# Mutational analysis of a nanobody against a putative uroporphyrin-III c-methyltransferase

The site on this putative uroporphyrin-III c-methyltransferase from Lactobacillales posed a problem of mixed chemistry. Acidic and basic side chains lay close together along a helix and neighboring loops, with hydrophobic residues among them, so a binder had to cover nonpolar surface while satisfying nearby polar groups. All structures and binding effects described here came from prediction, not from laboratory measurement.

Target sequence: MTKIKLVRIYEHEQPAGYRILVDRLWPRGKSKKDANLDEWVKEIGPSTELRKWFNHDDTKYPEFRQKYIAELEHNPVTVSFVTRVKDELAKQDVLFLYGAKNKEHNQAVVLKEYVEQRL

Starting nanobody: QVQLVETGGGLVQPGGSLRLSCAASGFDFDLSVMGWARQVPGKGLEWVSYIRLNEKTYYQDSVKGRFTISRDNAKSTVYLQMNSLKPEDTAVYYCATGLFSPSDPLGSGSWGQGTQVTVSS

Structure prediction before any mutation:
Amino acid sequence: MTKIKLVRIYEHEQPAGYRILVDRLWPRGKSKKDANLDEWVKEIGPSTELRKWFNHDDTKYPEFRQKYIAELEHNPVTVSFVTRVKDELAKQDVLFLYGAKNKEHNQAVVLKEYVEQRL
Amino acid sequence: QVQLVETGGGLVQPGGSLRLSCAASGFDFDLSVMGWARQVPGKGLEWVSYIRLNEKTYYQDSVKGRFTISRDNAKSTVYLQMNSLKPEDTAVYYCATGLFSPSDPLGSGSWGQGTQVTVSS
Repeated sequence: MTKIKLVRIYEHEQPAGYRILVDRLWPRGKSKKDANLDEWVKEIGPSTELRKWFNHDDTKYPEFRQKYIAELEHNPVTVSFVTRVKDELAKQDVLFLYGAKNKEHNQAVVLKEYVEQRL
Repeated sequence: QVQLVETGGGLVQPGGSLRLSCAASGFDFDLSVMGWARQVPGKGLEWVSYIRLNEKTYYQDSVKGRFTISRDNAKSTVYLQMNSLKPEDTAVYYCATGLFSPSDPLGSGSWGQGTQVTVSS
């Protein structure tokens, strides 16, 4: 059974699967070759306004989660992103790659939960 | 602004070959998924093939082994080599980028004006 996995792009070990970068900004210090992406879907990431408001402040994470879900619900690319992930899960694991240091409180966590509810 | 311009269509006999080209501009081509879809008369829009950033390729079953997608990042161009053409391949072929997939050929992507391919005796 295939699954969605969250993978920090800077981790030494990178598991096999379909590699989607879900950050709006390109990860600092990564070349295109080193990233070895199948796809970059920057439009699915939280808005610049939401990122600046959150500013890696973990105390804001519950509110960040609600705001980002609201962005996803009104984002014109969300349905297509979910569909792409569904189609790829029929073949292999899908990796949501992200750059944030906090592995528990980041946008990729929210995105994975959102997509899984709609598979 | 995103522009995709398809060329290389035409009339060809069954068993023949064509090579489609798509010149792309207005976006970061080498960081984008590229692909081909086709509008088949009477059947609607269906995906054909796509190529990832790492050049992995995917094909609809009906064209597998006959069609080859490729990309030239230096020229911002994607190609579709179509061999052993059949009348069923008659369609308007569109170059695309963005979020499209086998179950959603249009998706949230951008596509060009298309080029007609006609396979007929």

Residues were numbered sequentially along each chain, not by an antibody scheme. Each variant was made from, and compared with, the best design so far, called the reference. All mutations were in the binder.

## S101L

Carrying S101L, the binder was predicted to be severely impaired in binding. In CDR3, S101 had rested against target R84 and hydrogen-bonded to target D87. Leucine cannot form that bond, but the variant could not be placed reliably on the target, so the cause remained uncertain. The mutation was discarded.

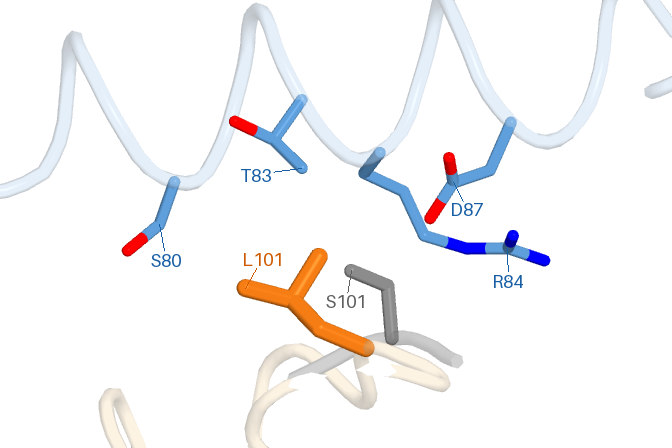
S101L is shown near target S80, T83, R84 and D87, with the old side chain gray, the new one orange and target residues blue, as in all close-ups. Dashes in these pictures mark polar contacts in a single prediction; the text follows the consensus of the predictions, so the two can differ.

## S103Y

S103Y produced much weaker modelled binding and was rejected. This CDR3 serine had hydrogen-bonded to target D87 through both backbone and side chain. Tyrosine would hold its hydroxyl much farther out, which may have disrupted the arrangement, although the model gave no dependable pose to examine.

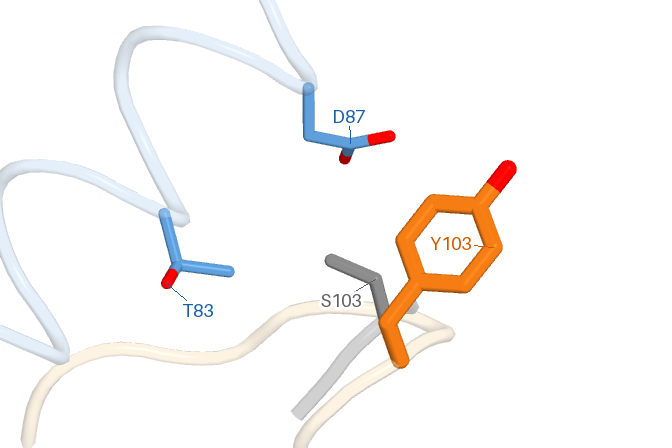
S103Y is shown with target T83 and D87.

## Y58R

Predicted engagement of the target intensified with Y58R. The CDR2 tyrosine had only grazed target Y18, E88, K91 and Q92, whereas arginine formed a salt bridge with E88 and lay against K91. Binder Y50 also gained a hydrogen bond to E88, while S101 lost its packing on target R84. Replacing a loosely held ring with a polar partner for this charged patch probably helped. This variant became the reference.

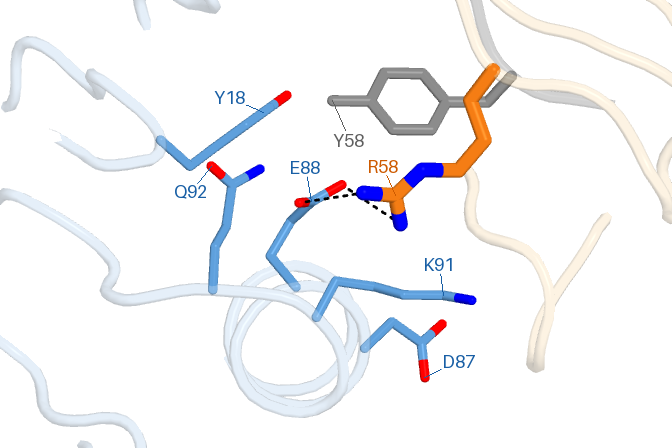
Y58R is shown with target Y18, D87, E88, K91 and Q92.

## R52S

Modelling suggested that, upon R52S, the binder gained affinity. The CDR2 arginine had packed against target Y18 and D38 and paired with E88. Serine kept the packing and exchanged the salt bridge for a hydrogen bond to D38. Binder N54 shifted from target L37 and D38 toward N36, and binder D28 gained a salt bridge with target K32.

The smaller residue may have let CDR2 settle more favorably, with R58 still available to pair with E88. The reference now carried R52S+Y58R.

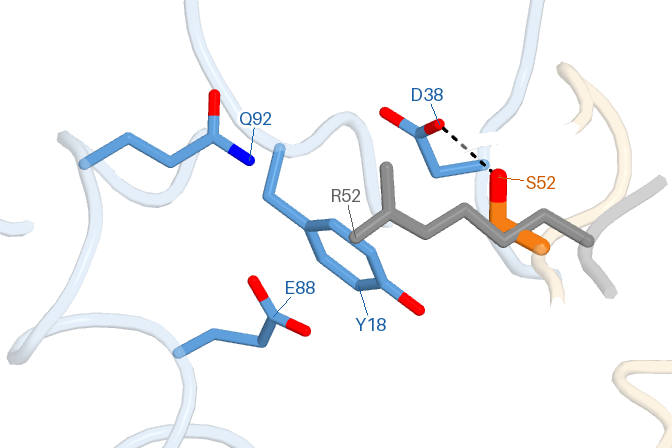
R52S is shown with target Y18, D38, E88 and Q92.

## N54V

With N54V, the binder was essentially unchanged in predicted binding. The CDR2 asparagine had hydrogen-bonded to the side chain of target N36 and the backbone of N36 and L37. Valine instead packed against N36, L37 and D38, while contacts from binder S52 to target Y18 and binder D104 to target S80 lapsed. The new packing apparently offset these losses, and N54 was kept.

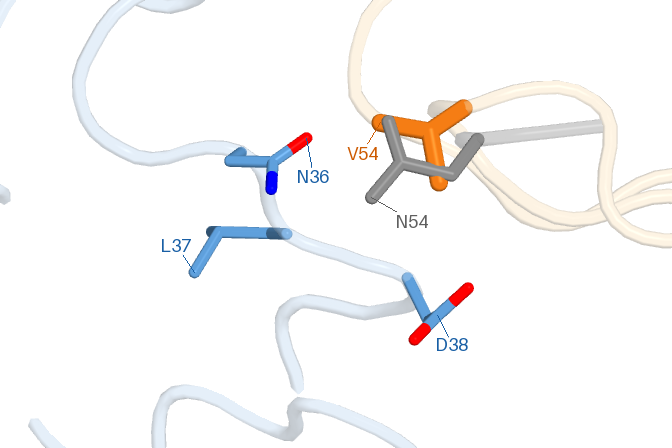
N54V is shown with target N36, L37 and D38.

## L99W

L99W led to far weaker computed binding. In CDR3, L99 had occupied a largely hydrophobic patch formed by target V41, V77, S80, F81 and R84. Tryptophan still met V41, F81 and R84 but lost V77 and S80, suggesting that its broad, rigid ring fitted poorly despite being hydrophobic. Leucine was retained.

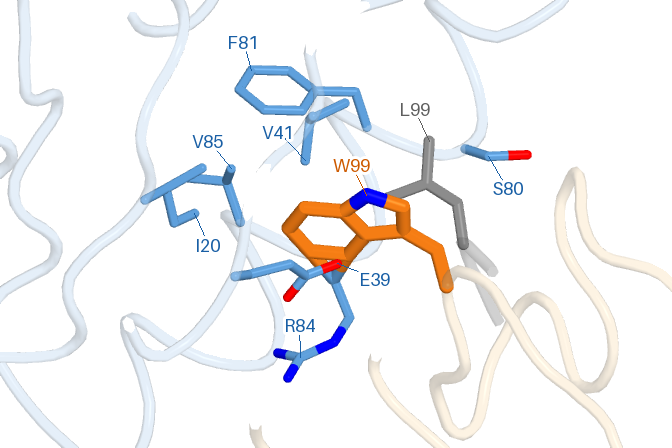
L99W is shown with target I20, E39, V41, S80, F81, R84 and V85.

## S101L on R52S+Y58R

Modelled engagement waned when S101L was introduced into this reference. Leucine gave up the serine's hydrogen bond to target D87 and lay against S80 and T83. Binder G98 and F100 lost their backbone hydrogen bonds to target R84, and L99 lost contact with target V77. The larger residue appeared to disturb the neighboring stretch of CDR3, and it was again discarded.

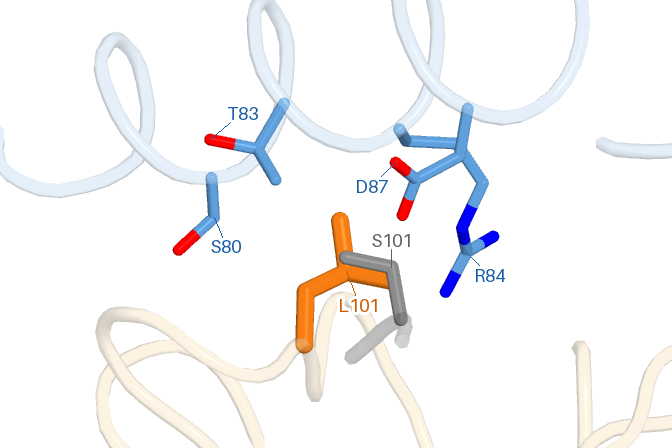
S101L is shown with target S80, T83, R84 and D87.

## R58S

Upon R58S, the binder was predicted to gain affinity. Serine gave up the salt bridge with target E88 and hydrogen-bonded to K91, against which arginine had only packed. Binder Y50 gained packing on target Y18 and S101 on target R84, although the backbone bonds from G98 and F100 to R84 were lost. An unfavorable approach of binder K64 to target K91 also disappeared.

Both arginine and serine thus offered a polar interaction that tyrosine had lacked, but serine probably did better by placing no positive charge beside K91. The reference became R52S+Y58S, written relative to the start.

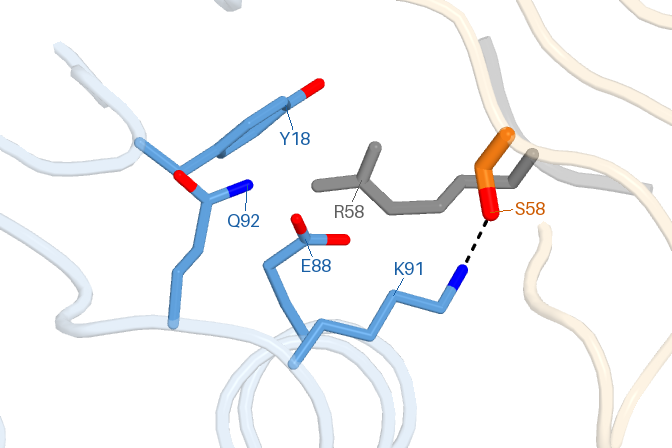
R58S is shown with target Y18, E88, K91 and Q92.

## S103Y on R52S+Y58S

Carrying S103Y, the binder was impaired in computed binding relative to the new reference. The serine's hydrogen bonds to target D87 vanished, and tyrosine found no stable contact. Binder S58 lost its bond to target K91, and other packing loosened. New contacts from binder Y50 to target E88 and binder T57 to K91 apparently did not compensate, and S103 was kept.

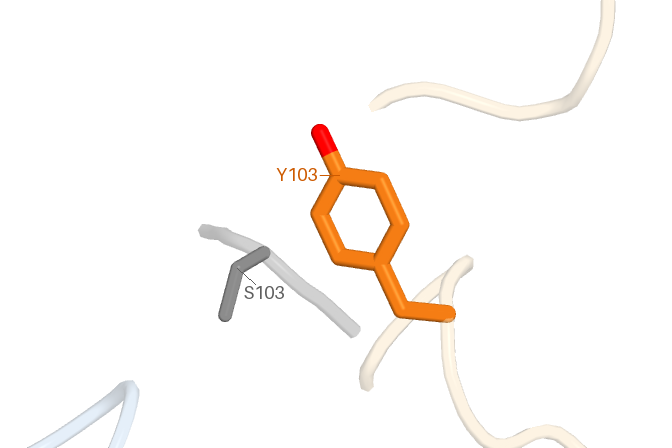
S103Y is shown with the old binder superimposed on the new pose and no target residue close enough to draw.

## L99G

L99G resulted in much weaker predicted binding and was rejected. Leucine's packing on target V41, V77, S80, F81 and R84 was reduced to a glancing contact with S80. Glycine presumably left the patch unfilled and made CDR3 more flexible. Together with L99W, this suggested that the site needed a hydrophobic side chain of matching size and shape.

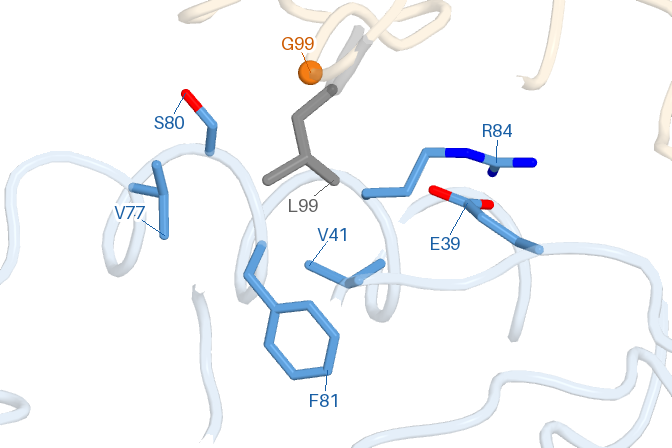
L99G is shown with target E39, V41, V77, S80, F81 and R84.

## K56L

Predicted engagement persisted almost unchanged with K56L. The CDR2 lysine had formed a salt bridge with target D38, packed against it and hydrogen-bonded to the backbone of G17. Leucine replaced these interactions with packing on target Y18. Exposed charge pairs compete with water and often contribute little, which may explain the even exchange. The reference stood.

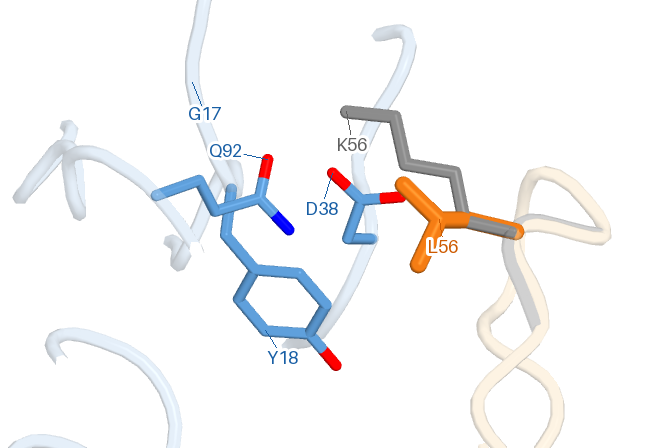
K56L is shown with target G17, Y18, D38 and Q92.

## S101R

Modelling indicated that the binder lost affinity upon S101R. In this reference, serine packed against target T83, R84 and D87 and hydrogen-bonded to D87. Arginine formed no salt bridge with D87 and instead lay against S80 and T83. Binder T57 and G98 gained backbone bonds, but Y50, L99 and P102 lost contact with target Y18, V77 and D87, respectively. The side chain seemed too long for the position and was not adopted.

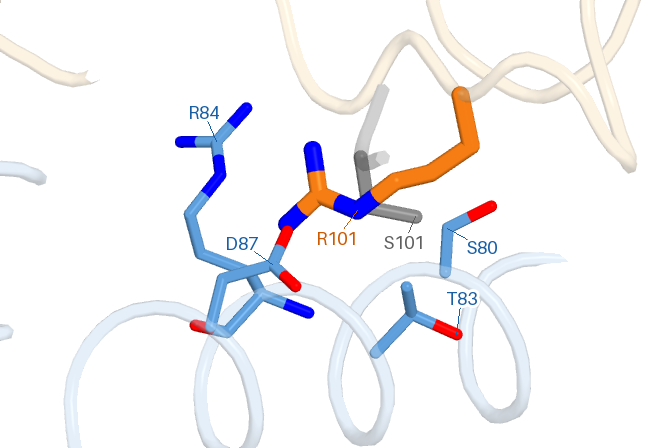
S101R is shown with target S80, T83, R84 and D87, with the old binder superimposed on the new pose.

## S101E

With S101E, the binder was impaired in modelled binding. Glutamate touched only target S80, losing the bond to D87, and binder Y50, L99 and P102 lost the same contacts as with arginine. Repulsion from D87 may have contributed, but the decline with either charge pointed more to size and the missing hydroxyl. Serine was retained.

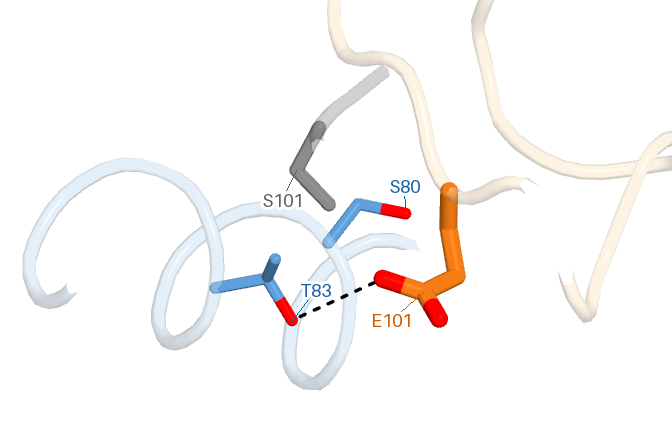
S101E is shown with target S80 and T83, with the old binder superimposed on the new pose.

## P102F

P102F gave far weaker predicted binding and was discarded. The CDR3 proline had packed against target D87, whereas phenylalanine made only a backbone hydrogen bond to it. Binder G98 and F100 regained their backbone bonds to target R84, but Y50, L99 and S101 lost packing on target Y18, V77 and R84, respectively. Proline's rigidity may have held the loop in shape, although the added bulk could also have been responsible.

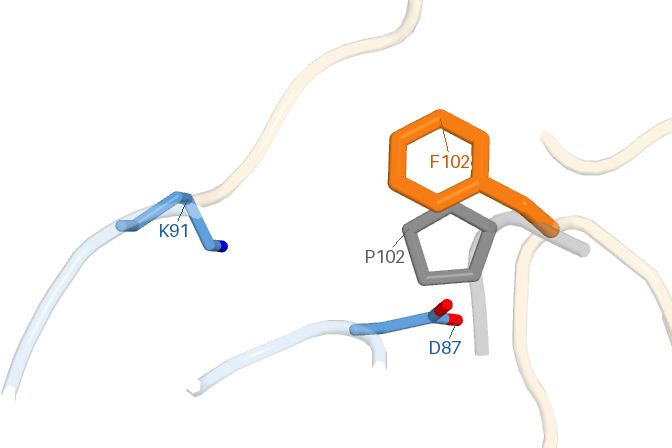
P102F is shown with target D87 and K91.

## K56M

Computed engagement remained about the same with K56M. Like leucine, methionine traded the lysine's interactions with target G17 and D38 for packing on Y18. The position appeared to accept either a charged or a nonpolar contact, and K56 was kept.

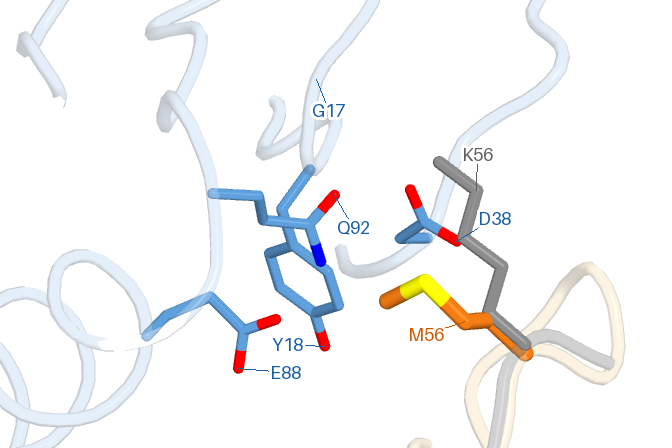
K56M is shown with target G17, Y18, D38, E88 and Q92.

## S101W

Upon S101W, the binder was predicted to lose much of its affinity. Tryptophan covered target S80, T83, R84 and D87 but lacked the serine's hydrogen bond to D87. Binder L99 lost its packing on target R84, and Y50 on target Y18. As with the other replacements here, added bulk apparently cost more than it provided, and the mutation was rejected.

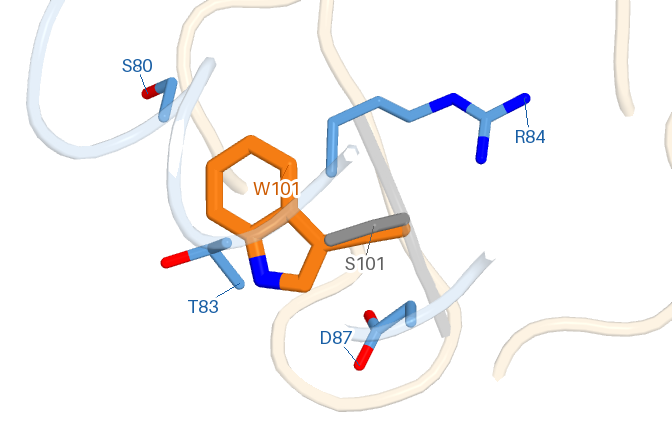
S101W is shown with target S80, T83, R84 and D87.

## S108T

Carrying S108T, the binder was effectively unchanged in predicted binding. In CDR3, threonine preserved the serine's packing on target V77 and its backbone hydrogen bond to S80. The side-chain bond to S80 gave way to packing, seemingly an even trade, and the reference stood.

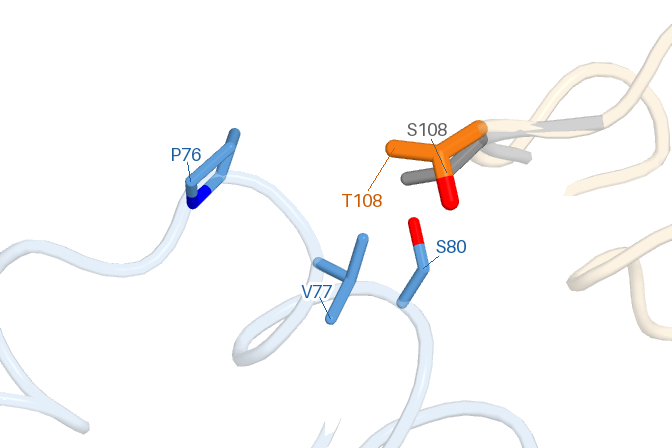
S108T is shown with target P76, V77 and S80.

## Final design and requirements of the site

The best design carried R52S+Y58S, with position 58 reached by way of arginine. Its interface was modelled with confidence, and its predicted binding was far better than that of the starting nanobody.

Final nanobody: QVQLVETGGGLVQPGGSLRLSCAASGFDFDLSVMGWARQVPGKGLEWVSYISLNEKTSYQDSVKGRFTISRDNAKSTVYLQMNSLKPEDTAVYYCATGLFSPSDPLGSGSWGQGTQVTVSS

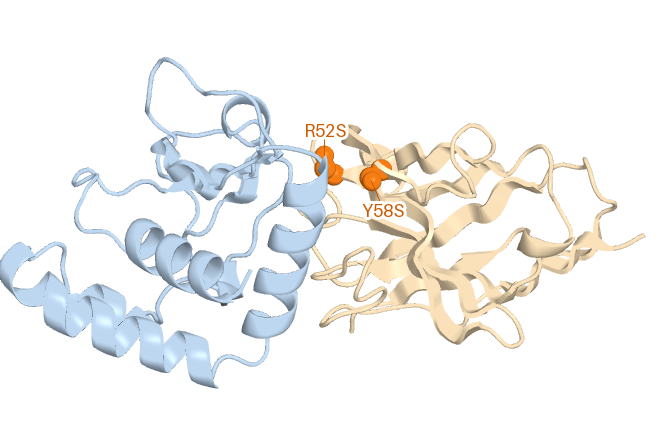
The final complex is shown with the target pale blue, the binder pale orange and the side chains that differ from the start as orange spheres.

In CDR3, the predictions favored leucine at 99 for the patch around target V41, V77 and F81, and the compact S101, P102 and S103 segment against target D87. Position 108 accepted serine or threonine.

In CDR2, they favored small hydroxyl side chains at 52 and 58, bonding to target D38 and K91, even at the cost of salt bridges to E88. Positions 54 and 56 tolerated the polar and aliphatic residues tried. Binder L31, against target W26, K32 and W40, and L53, against target L37, D38 and E39, also formed part of the interface but were not varied.

The changes to avoid, according to the predictions, were emptying or overfilling the site around L99, replacing P102 with a bulky ring, and exchanging the serines that held target D87 for larger residues, whether nonpolar, aromatic or charged.